Designing an antibody Fv against a clostridial Amphi-Trp domain protein

A phenylalanine stands in a loop of the target, an Amphi-Trp domain-containing protein from Clostridia, ringed by the heavy chain of the starting antibody. The light chain covers a second phenylalanine next door and a nearby helix. Every structure and outcome here is a model's view of the interface, computed rather than measured.

Target sequence: MKYQEGFFGSRSDFAEFIKKIIPDLFSKRLVVEGQSVVLPTDRDLEYKIKYDVDDDGGSFTLKVSWENEVAGDDDVEVEVDAD

Starting Fv: VH: DVQLQESGPSLVKPSQTLSLTCSVTGDSITRHAGSWIRKFPGNRLEYMGYVFSKDNIYYNPSLKSRISITRDTSKNQYYLDLNSVTTEDTATYYCANAALEYWGQGTLVTVSA VL: DIVLTQSPATLSVTPGNSVSLSCRASQSLPSMLHWYQQKSHESPRLLIKFTSSLASGIPSRFSGSGSGTDFTLSINSVETEDFGMYFCQQPNIYRMTFGGGTKLEIK

Backbone model:
Amino acid sequence: MKYQEGFFGSRSDFAEFIKKIIPDLFSKRLVVEGQSVVLPTDRDLEYKIKYDVDDDGGSFTLKVSWENEVAGDDDVEVEVDAD
Amino acid sequence: DVQLQESGPSLVKPSQTLSLTCSVTGDSITRHAGSWIRKFPGNRLEYMGYVFSKDNIYYNPSLKSRISITRDTSKNQYYLDLNSVTTEDTATYYCANAALEYWGQGTLVTVSA
Amino acid sequence: DIVLTQSPATLSVTPGNSVSLSCRASQSLPSMLHWYQQKSHESPRLLIKFTSSLASGIPSRFSGSGSGTDFTLSINSVETEDFGMYFCQQPNIYRMTFGGGTKLEIK
């Protein structure tokens, strides 16, 4: 299941957006397409920042990801497709 | 100050293509994304889509087979083409920046036989 | 699509009184709901961003609140210039939708 939302705004709009969504992320109030975003508390999180810039434009990415363990003996071959 | 102005025909016959132009003054459209919105009789607003660059364009799925949004940066203009119109496409059409902070004045397009 | 249901459809008020306009979403939103005013023969005007932040140049008698599925625009001490249509808007560019509007009119 993949959920996403996108927004346009100025840099100051983006600053205000960040001020609103970051507290909600840690209090389990952040939703994306109606789905609550829940960071697990019982495992490591991988988080990274990425900055791409070229003549045509640029991007900044903050990504937080984690893996769920697959059940041991009843697993055969599972393709984990991270997007 | 950035200003947007819609232009085009006010009357279009069913099955034809509605074509509108949004002229922008006060800034270059190379720095912005542009969007089209329409308001039907009865005050219902519908977001139609945006163009940010030639590789970053969005169309409302309800219009996807009929709509084209393009731009010409040398003329500082956005364009809307809506194919195969029916009387249900009668609306006031607005262009705006993608954040919907700056709107044109709107142009009423009537689709009638 | 996210349906935004605004109520009431029409609200009659005497200038000087205060009003609240409701917008209910068919699913939970982030606190990313915007409000617009549109007077006769004018284009929409942004009033409130991000549920509660006044847009530039908007009088402080306007305020917004809400979370989840329930959002409110409040106008404290309505002035004659405030009559017109009010629309809520959820701004996710991949699913952007507007409410059906509330008409604010003089009583």
């Amino acid at each position: 299941m993949k959920y996403q939302e996108g927004f346009f705004g100025s840099r100051s709009d983006f600053a205000e957006f960040i001020k609103k969504i970051i507290p909600d992320l840690f209090s389990k109030r952040l939703v994306v397409e109606g789905q609550s975003v829940v960071l697990p508390t019982d495992r490591d999180l991988e988080y990274k920042i990425k900055y791409d810039v070229d003549d045509d434009g640029g991007s900044f990415t903050l990504k937080v990801s984690w893996e769920n363990e697959v059940a041991g003996d009843d697993d055969v071959e599972v393709e984990v497709d991270a997007d | 100050d950035v200003q947007l102005q819609e232009s085009g025909p006010s009357l279009v016959k069913p099955s034809q293509t509605l074509s509108l132009t949004c002229s922008v003054t006060g800034d270059s459209i190379t720095r912005h994304a542009g969007s089209w919105i329409r308001k039907f009789p009865g005050n219902r607003l519908e977001y139609m889509g945006y163009v940010f660059s030639k590789d970053n364009i969005y169309y409302n799925p309800s219009l996807k087979s009929r709509i084209s949004i393009t731009r010409d940066t040398s003329k500082n203009q956005y364009y809307l083409d809506l194919n195969s119109v029916t009387t249900e496409d009668t609306a006031t059409y607005y262009c705006a920046n993608a954040a919907l902070e700056y709107w044109g004045q709107g142009t009423l397009v009537t689709v009638s036989a | 699509d996210i349906v935004l249901t605004q109520s009431p459809a029409t609200l009659s008020v005497t200038p000087g009184n205060s009003v609240s306009l409701s917008c209910r979403a068919s699913q939970s939103l982030p606190s990313m709901l915007h409000w617009y005013q549109q007077k006769s023969h004018e284009s929409p005007r942004l009033l409130i961003k991000f549920t509660s932040s006044l847009a530039s140049g908007i009088p402080s008698r306007f305020s917004g609140s809400g979370s989840g599925t329930d959002f409110t625009l409040s106008i404290n001490s309505v002035e004659t210039e405030d009559f017109g249509m009010y629309f809520c808007q959820q701004p996710n560019i991949y699913r952007m939708t507007f409410g059906g509007g509330t008409k604010l009119e003089i009583k």

Numbering runs sequentially along each chain. Binder residues are marked heavy or light, and unmarked residues belong to the target. Each round modifies the incumbent, the best design so far.

Round 1 changes light proline 91 to asparagine and light tyrosine 94 to methionine, both in CDR-L3. The proline rests on Phe7, and the tyrosine lies along Gln4, Glu5 and Gly6. With these substitutions in place, the binder is predicted to fall far short of the incumbent. No reliable pose emerges. Losing both rings may leave the target loop unsupported, though their effects cannot be separated.

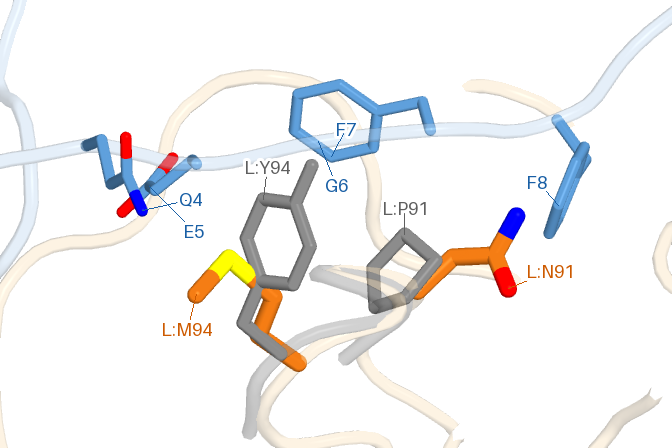
Light tyrosine 94 to methionine and proline 91 to asparagine near Gln4 to Phe8, with old side chains gray, new ones orange and target residues blue. Here and below, any dashes link polar atoms that lie close in one sampled model; only those that persist from model to model count as bonds in the text.

Round 2 changes light proline 91 to tryptophan and light isoleucine 93 to leucine. Beside the proline's contact with Phe7, the isoleucine packs against Gly6, Phe7 and Phe8 and hydrogen-bonds to Gly6, backbone to backbone. Following these substitutions, predicted binding is far weaker. The pose is again uncertain. Crowding by tryptophan is plausible, but leucine may share the blame.

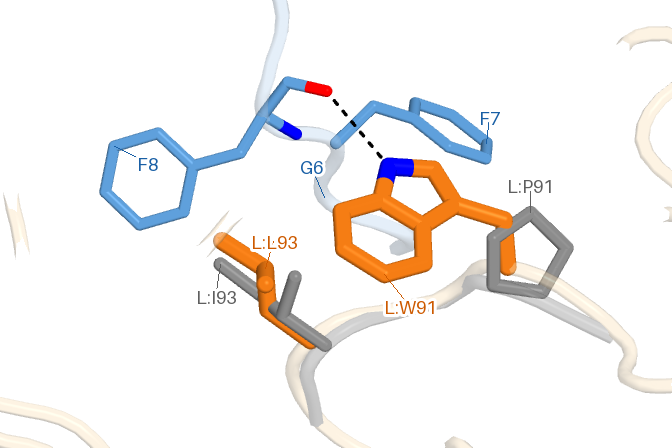
Light isoleucine 93 to leucine and proline 91 to tryptophan, with Gly6, Phe7 and Phe8.

Round 3 changes heavy alanine 98 to leucine, at a CDR-H3 position touching Phe8. If this is applied, binding is expected to go down. The model cannot place the binder with confidence, perhaps because leucine takes room that Phe8 needs.

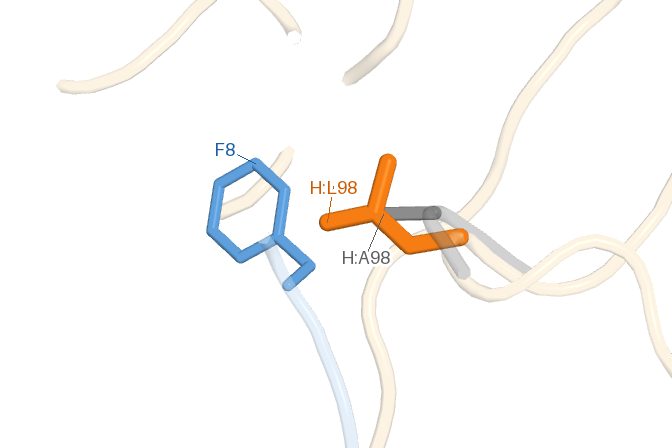
Heavy alanine 98 to leucine, beside Phe8.

Round 4 changes light serine 28 to alanine, where CDR-L1 meets Val31. With alanine in place, the binder is predicted to roughly match the incumbent. The Val31 contact persists, so the hydroxyl seems dispensable. The starting design remains the incumbent.

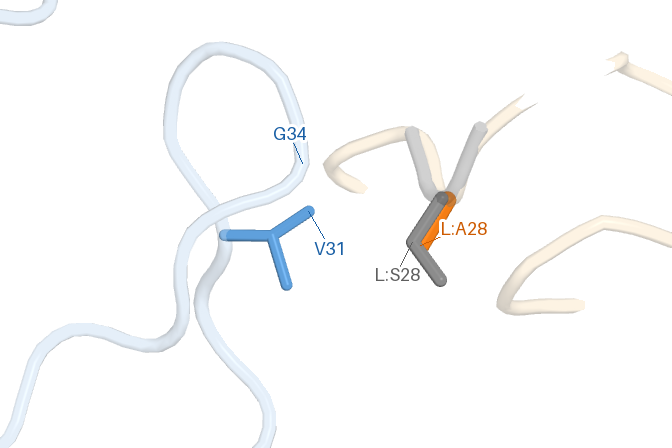
Light serine 28 to alanine, with Val31 and Gly34.

Round 5 changes heavy alanine 99 to arginine. This alanine also touches Phe8. Following the substitution, modelled binding is weaker. No dependable pose forms; a long, charged side chain probably fits poorly in this snug, nonpolar spot.

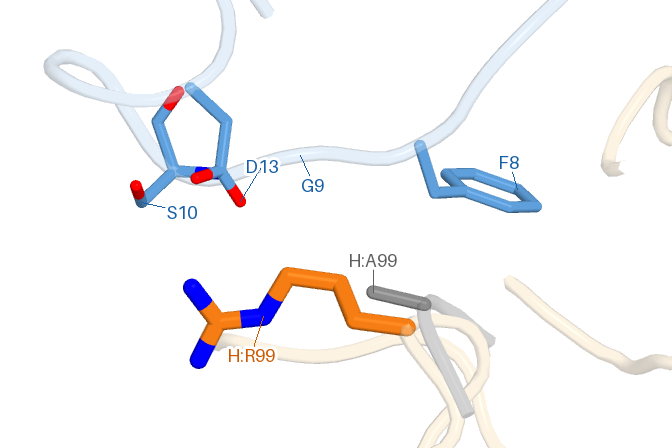
Heavy alanine 99 to arginine, with Phe8, Gly9, Ser10 and Asp13.

Round 6 changes heavy serine 53 to asparagine, heavy alanine 98 to glycine and light methionine 32 to phenylalanine. The serine has no lasting target contact, the alanine touches Phe8, and the methionine lies against Phe7 and Phe17. If all three are applied, predicted binding stays about flat. Heavy Asn53 remains uninvolved and heavy Gly98 only grazes Phe8. Light Phe32 additionally reaches Lys20 and Ile21, and light Asn92 picks up Phe7, but light Ser28 leaves Val31 and light Pro30 leaves Glu5. Gains and losses may cancel, and the set is not kept.

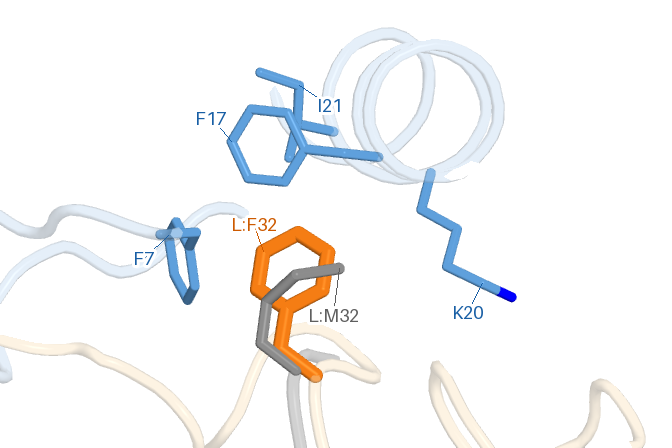
Light methionine 32 to phenylalanine, with Phe7, Phe17, Lys20 and Ile21.

Round 7 changes heavy alanine 98 to glycine, light methionine 32 to leucine and light serine 52 to aspartate. The first two positions touch Phe8 and the Phe7 and Phe17 pair respectively, while the serine, in CDR-L2, hydrogen-bonds to Lys20. With these in place, the binder is predicted to outbind the incumbent, and replaces it. Heavy Gly98 again just brushes Phe8. Light Leu32 reaches the same residues as phenylalanine did, without the losses nearby. Light Asp52 forms a salt bridge with Lys20, although it sits near the like charge of Glu16. Both the packing and the charge pair could help, but no substitution is isolated.

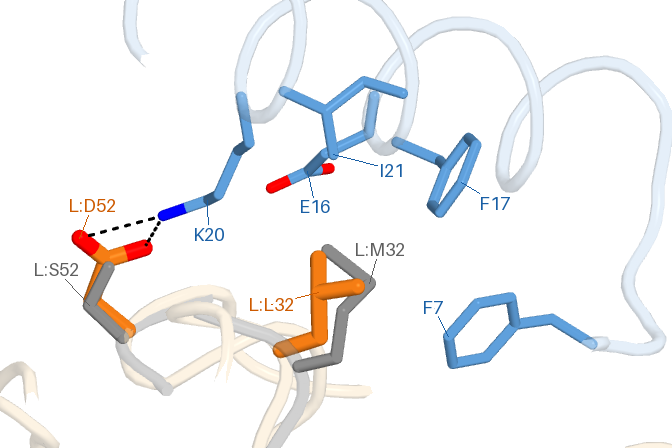
Light methionine 32 to leucine and serine 52 to aspartate, with Phe7, Glu16, Phe17, Lys20 and Ile21.

Round 8 changes light tyrosine 94 to serine, replacing the ring that covers Gln4, Glu5 and Gly6. Following this, the binder is expected to hold the target more weakly. Serine makes no persistent contact, suggesting that the position needs tyrosine's reach and broad face.

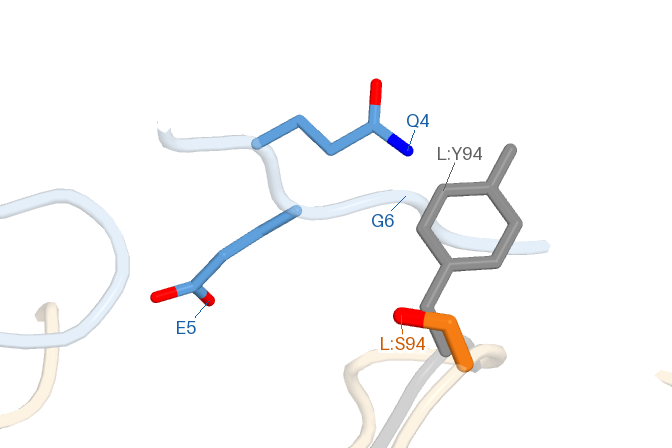
Light tyrosine 94 to serine, with Gln4, Glu5 and Gly6.

Round 9 changes light asparagine 92 to histidine. The asparagine packs against Glu5 and hydrogen-bonds to the Gly6 backbone. If this is applied, predicted binding drops sharply. The pose becomes unreliable, possibly because the larger ring fits badly against the target loop.

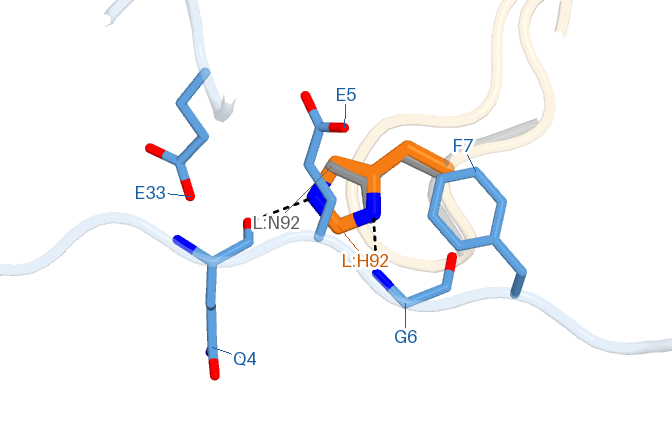
Light asparagine 92 to histidine, with Gln4 to Phe7 and Glu33.

Round 10 changes light phenylalanine 50 to lysine. This CDR-L2 ring lies on the helix across Asp13, Glu16, Phe17 and Lys20. With lysine in place, the binder is predicted to underperform the incumbent. It finds no convincing pose. Despite the acidic neighbours, a positive charge apparently cannot replace the ring's packing.

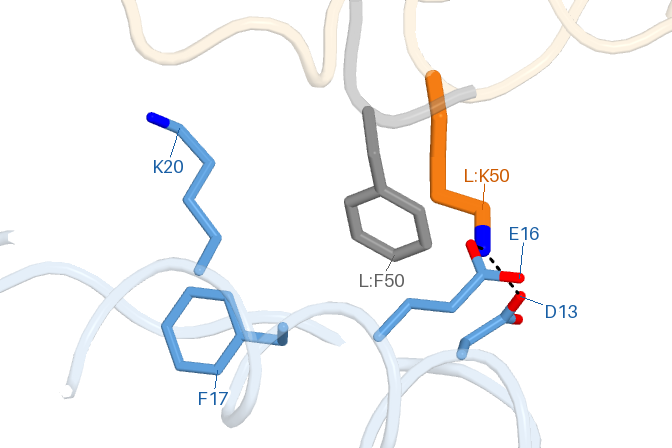
Light phenylalanine 50 to lysine, with Asp13, Glu16, Phe17 and Lys20.

Round 11 changes light proline 30 to asparagine, at a CDR-L1 position touching Glu5. Following this, predicted binding is stronger, and the design becomes the incumbent. Light Asn30 trades the Glu5 contact for a hydrogen bond to the Val31 backbone. Its amide offers polar groups that proline lacks, which likely helps anchor this edge of the site.

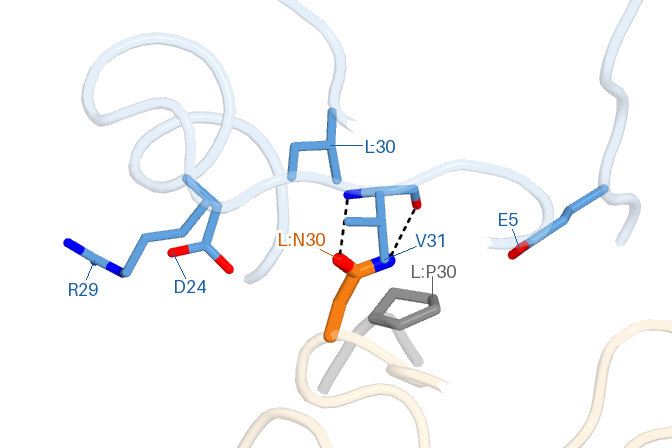
Light proline 30 to asparagine, with Glu5, Asp24, Arg29, Leu30 and Val31.

Round 12 changes heavy arginine 31 to serine, heavy histidine 32 to asparagine and light asparagine 30 to leucine. Only the light residue engages the target, bonding to the Val31 backbone. If these are applied, binding is expected to fall. The heavy positions stay out of contact. Light Leu30 packs against the target's Ile21 and Leu30, and light Ser53 gains a hydrogen bond to Lys20, but the Val31 bond and light Ser28's contact with Val31 disappear. That bond may be worth more than the nonpolar packing, though the heavy substitutions could also contribute.

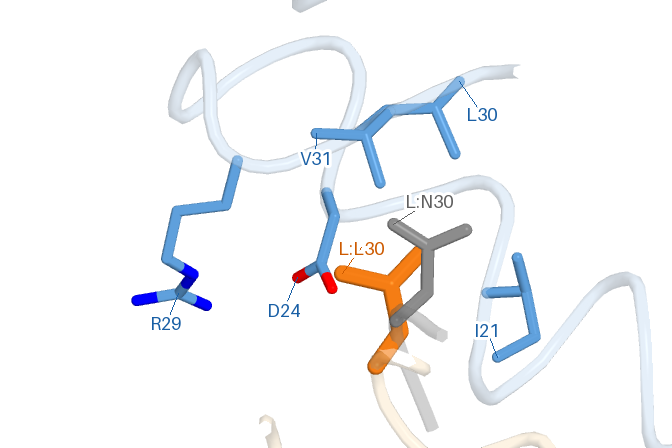
Light asparagine 30 to leucine, with the target's Ile21, Asp24, Arg29, Leu30 and Val31.

Round 13 changes light asparagine 92 to histidine in the current incumbent, where the asparagine touches Phe7 as well as Glu5 and the Gly6 backbone. With histidine in place, the binder is predicted to trail the incumbent. This time a pose forms: histidine hydrogen-bonds to the Gln4 and Gly6 backbones and keeps Glu5, but loses Phe7, while light Tyr94 comes off Glu5 and Gly6. The added bond seems not to repay the disturbed packing.

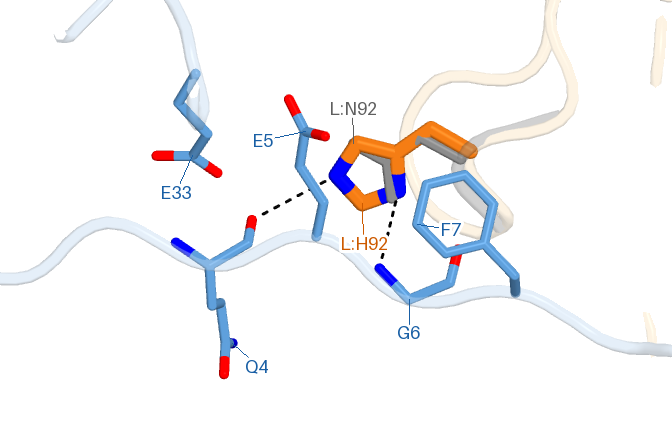
Light asparagine 92 to histidine, shown against Gln4 to Phe7 and Glu33.

Round 14 changes light isoleucine 93 to phenylalanine, at the position contacting Gly6, Phe7 and Phe8. Following this, modelled binding is about as strong as before, and isoleucine stays. The packing partners and the Gly6 hydrogen bond are unchanged. That bond uses only backbone atoms, which may explain the tolerance for another nonpolar side chain.

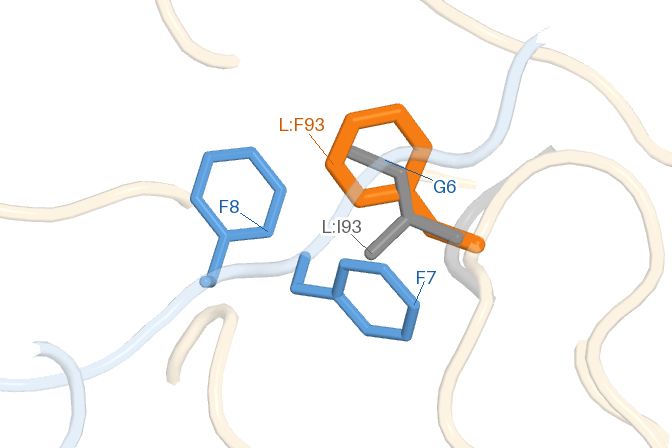
Light isoleucine 93 to phenylalanine, with Gly6, Phe7 and Phe8.

Round 15 changes heavy asparagine 56 to aspartate and heavy tyrosine 58 to glycine, two CDR-H2 positions without sustained target contact. If both are applied, predicted binding goes up, and the pair is carried forward. Neither new residue engages the target, but light Tyr94 gains a hydrogen bond to Gln4. The effect looks indirect and cannot be assigned to either substitution.

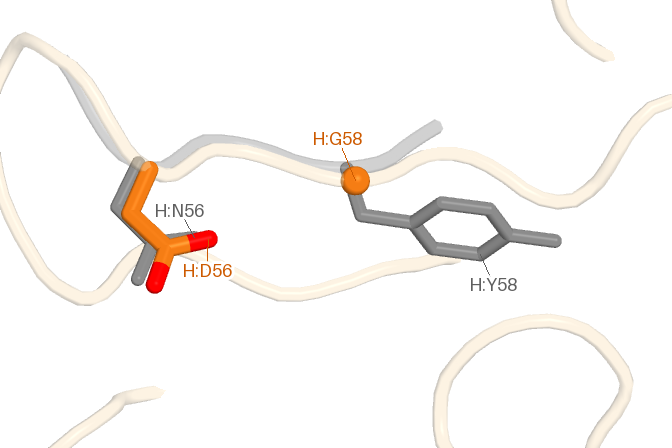
Heavy asparagine 56 to aspartate and tyrosine 58 to glycine, with no target residue near enough to draw.

Round 16 changes light leucine 29 to valine, a CDR-L1 position that does not steadily touch the target. With valine in place, the binder is predicted to outbind the incumbent, and takes over. Valine also stays clear of the target, but light Ser31 now packs on Lys20 and light Ser53 on Glu16, while light Asn30 loses a contact with the target's Leu30. The smaller side chain may reseat the loop, though the contacts do not settle the cause.

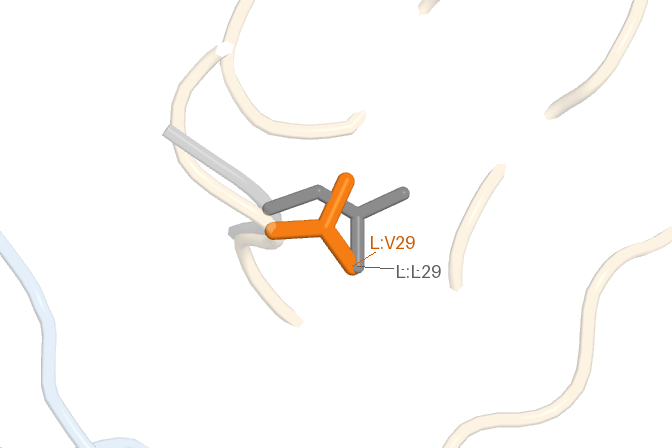
Light leucine 29 to valine, with no target residue within drawing range.

This design is the overall best, with a confidently modelled interface and predicted binding far above the start. It carries heavy Asp56, Gly58 and Gly98, and light Val29, Asn30, Leu32 and Asp52.

Final Fv: VH: DVQLQESGPSLVKPSQTLSLTCSVTGDSITRHAGSWIRKFPGNRLEYMGYVFSKDDIGYNPSLKSRISITRDTSKNQYYLDLNSVTTEDTATYYCANGALEYWGQGTLVTVSA VL: DIVLTQSPATLSVTPGNSVSLSCRASQSVNSLLHWYQQKSHESPRLLIKFTDSLASGIPSRFSGSGSGTDFTLSINSVETEDFGMYFCQQPNIYRMTFGGGTKLEIK

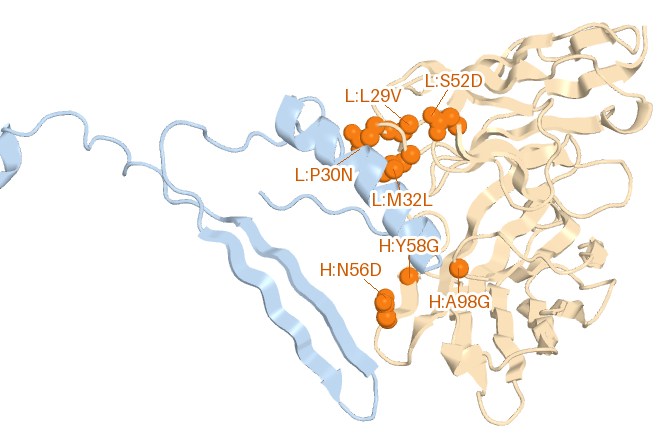
The whole final complex, with the target pale blue, the binder pale orange and side chains that differ from the start as orange spheres.

The predictions favor a close fit around the target's paired phenylalanines. Phe8 sits against heavy Ala33, Tyr50 and Phe52, with small residues preferred at heavy 98 and 99. Along Gln4 to Phe8, the favored CDR-L3 keeps light Pro91, a compact amide at 92, isoleucine or phenylalanine at 93 and tyrosine at 94, with hydrogen bonds to the Gly6 backbone.

On the helix, the predictions favor an aromatic ring at light 50, while light Lys49 pairs with Asp13. Light Leu32 against Phe7, Phe17 and Ile21, and light Asp52 opposite Lys20, are supported only together with heavy Gly98. At light 30, an amide that bonds to the Val31 backbone is preferred, and supporting positions such as light 29 can matter without touching the target. The changes to avoid are bulk or charge in CDR-H3 beside Phe8, histidine at light 92, and giving up the rings at light 50 and 94.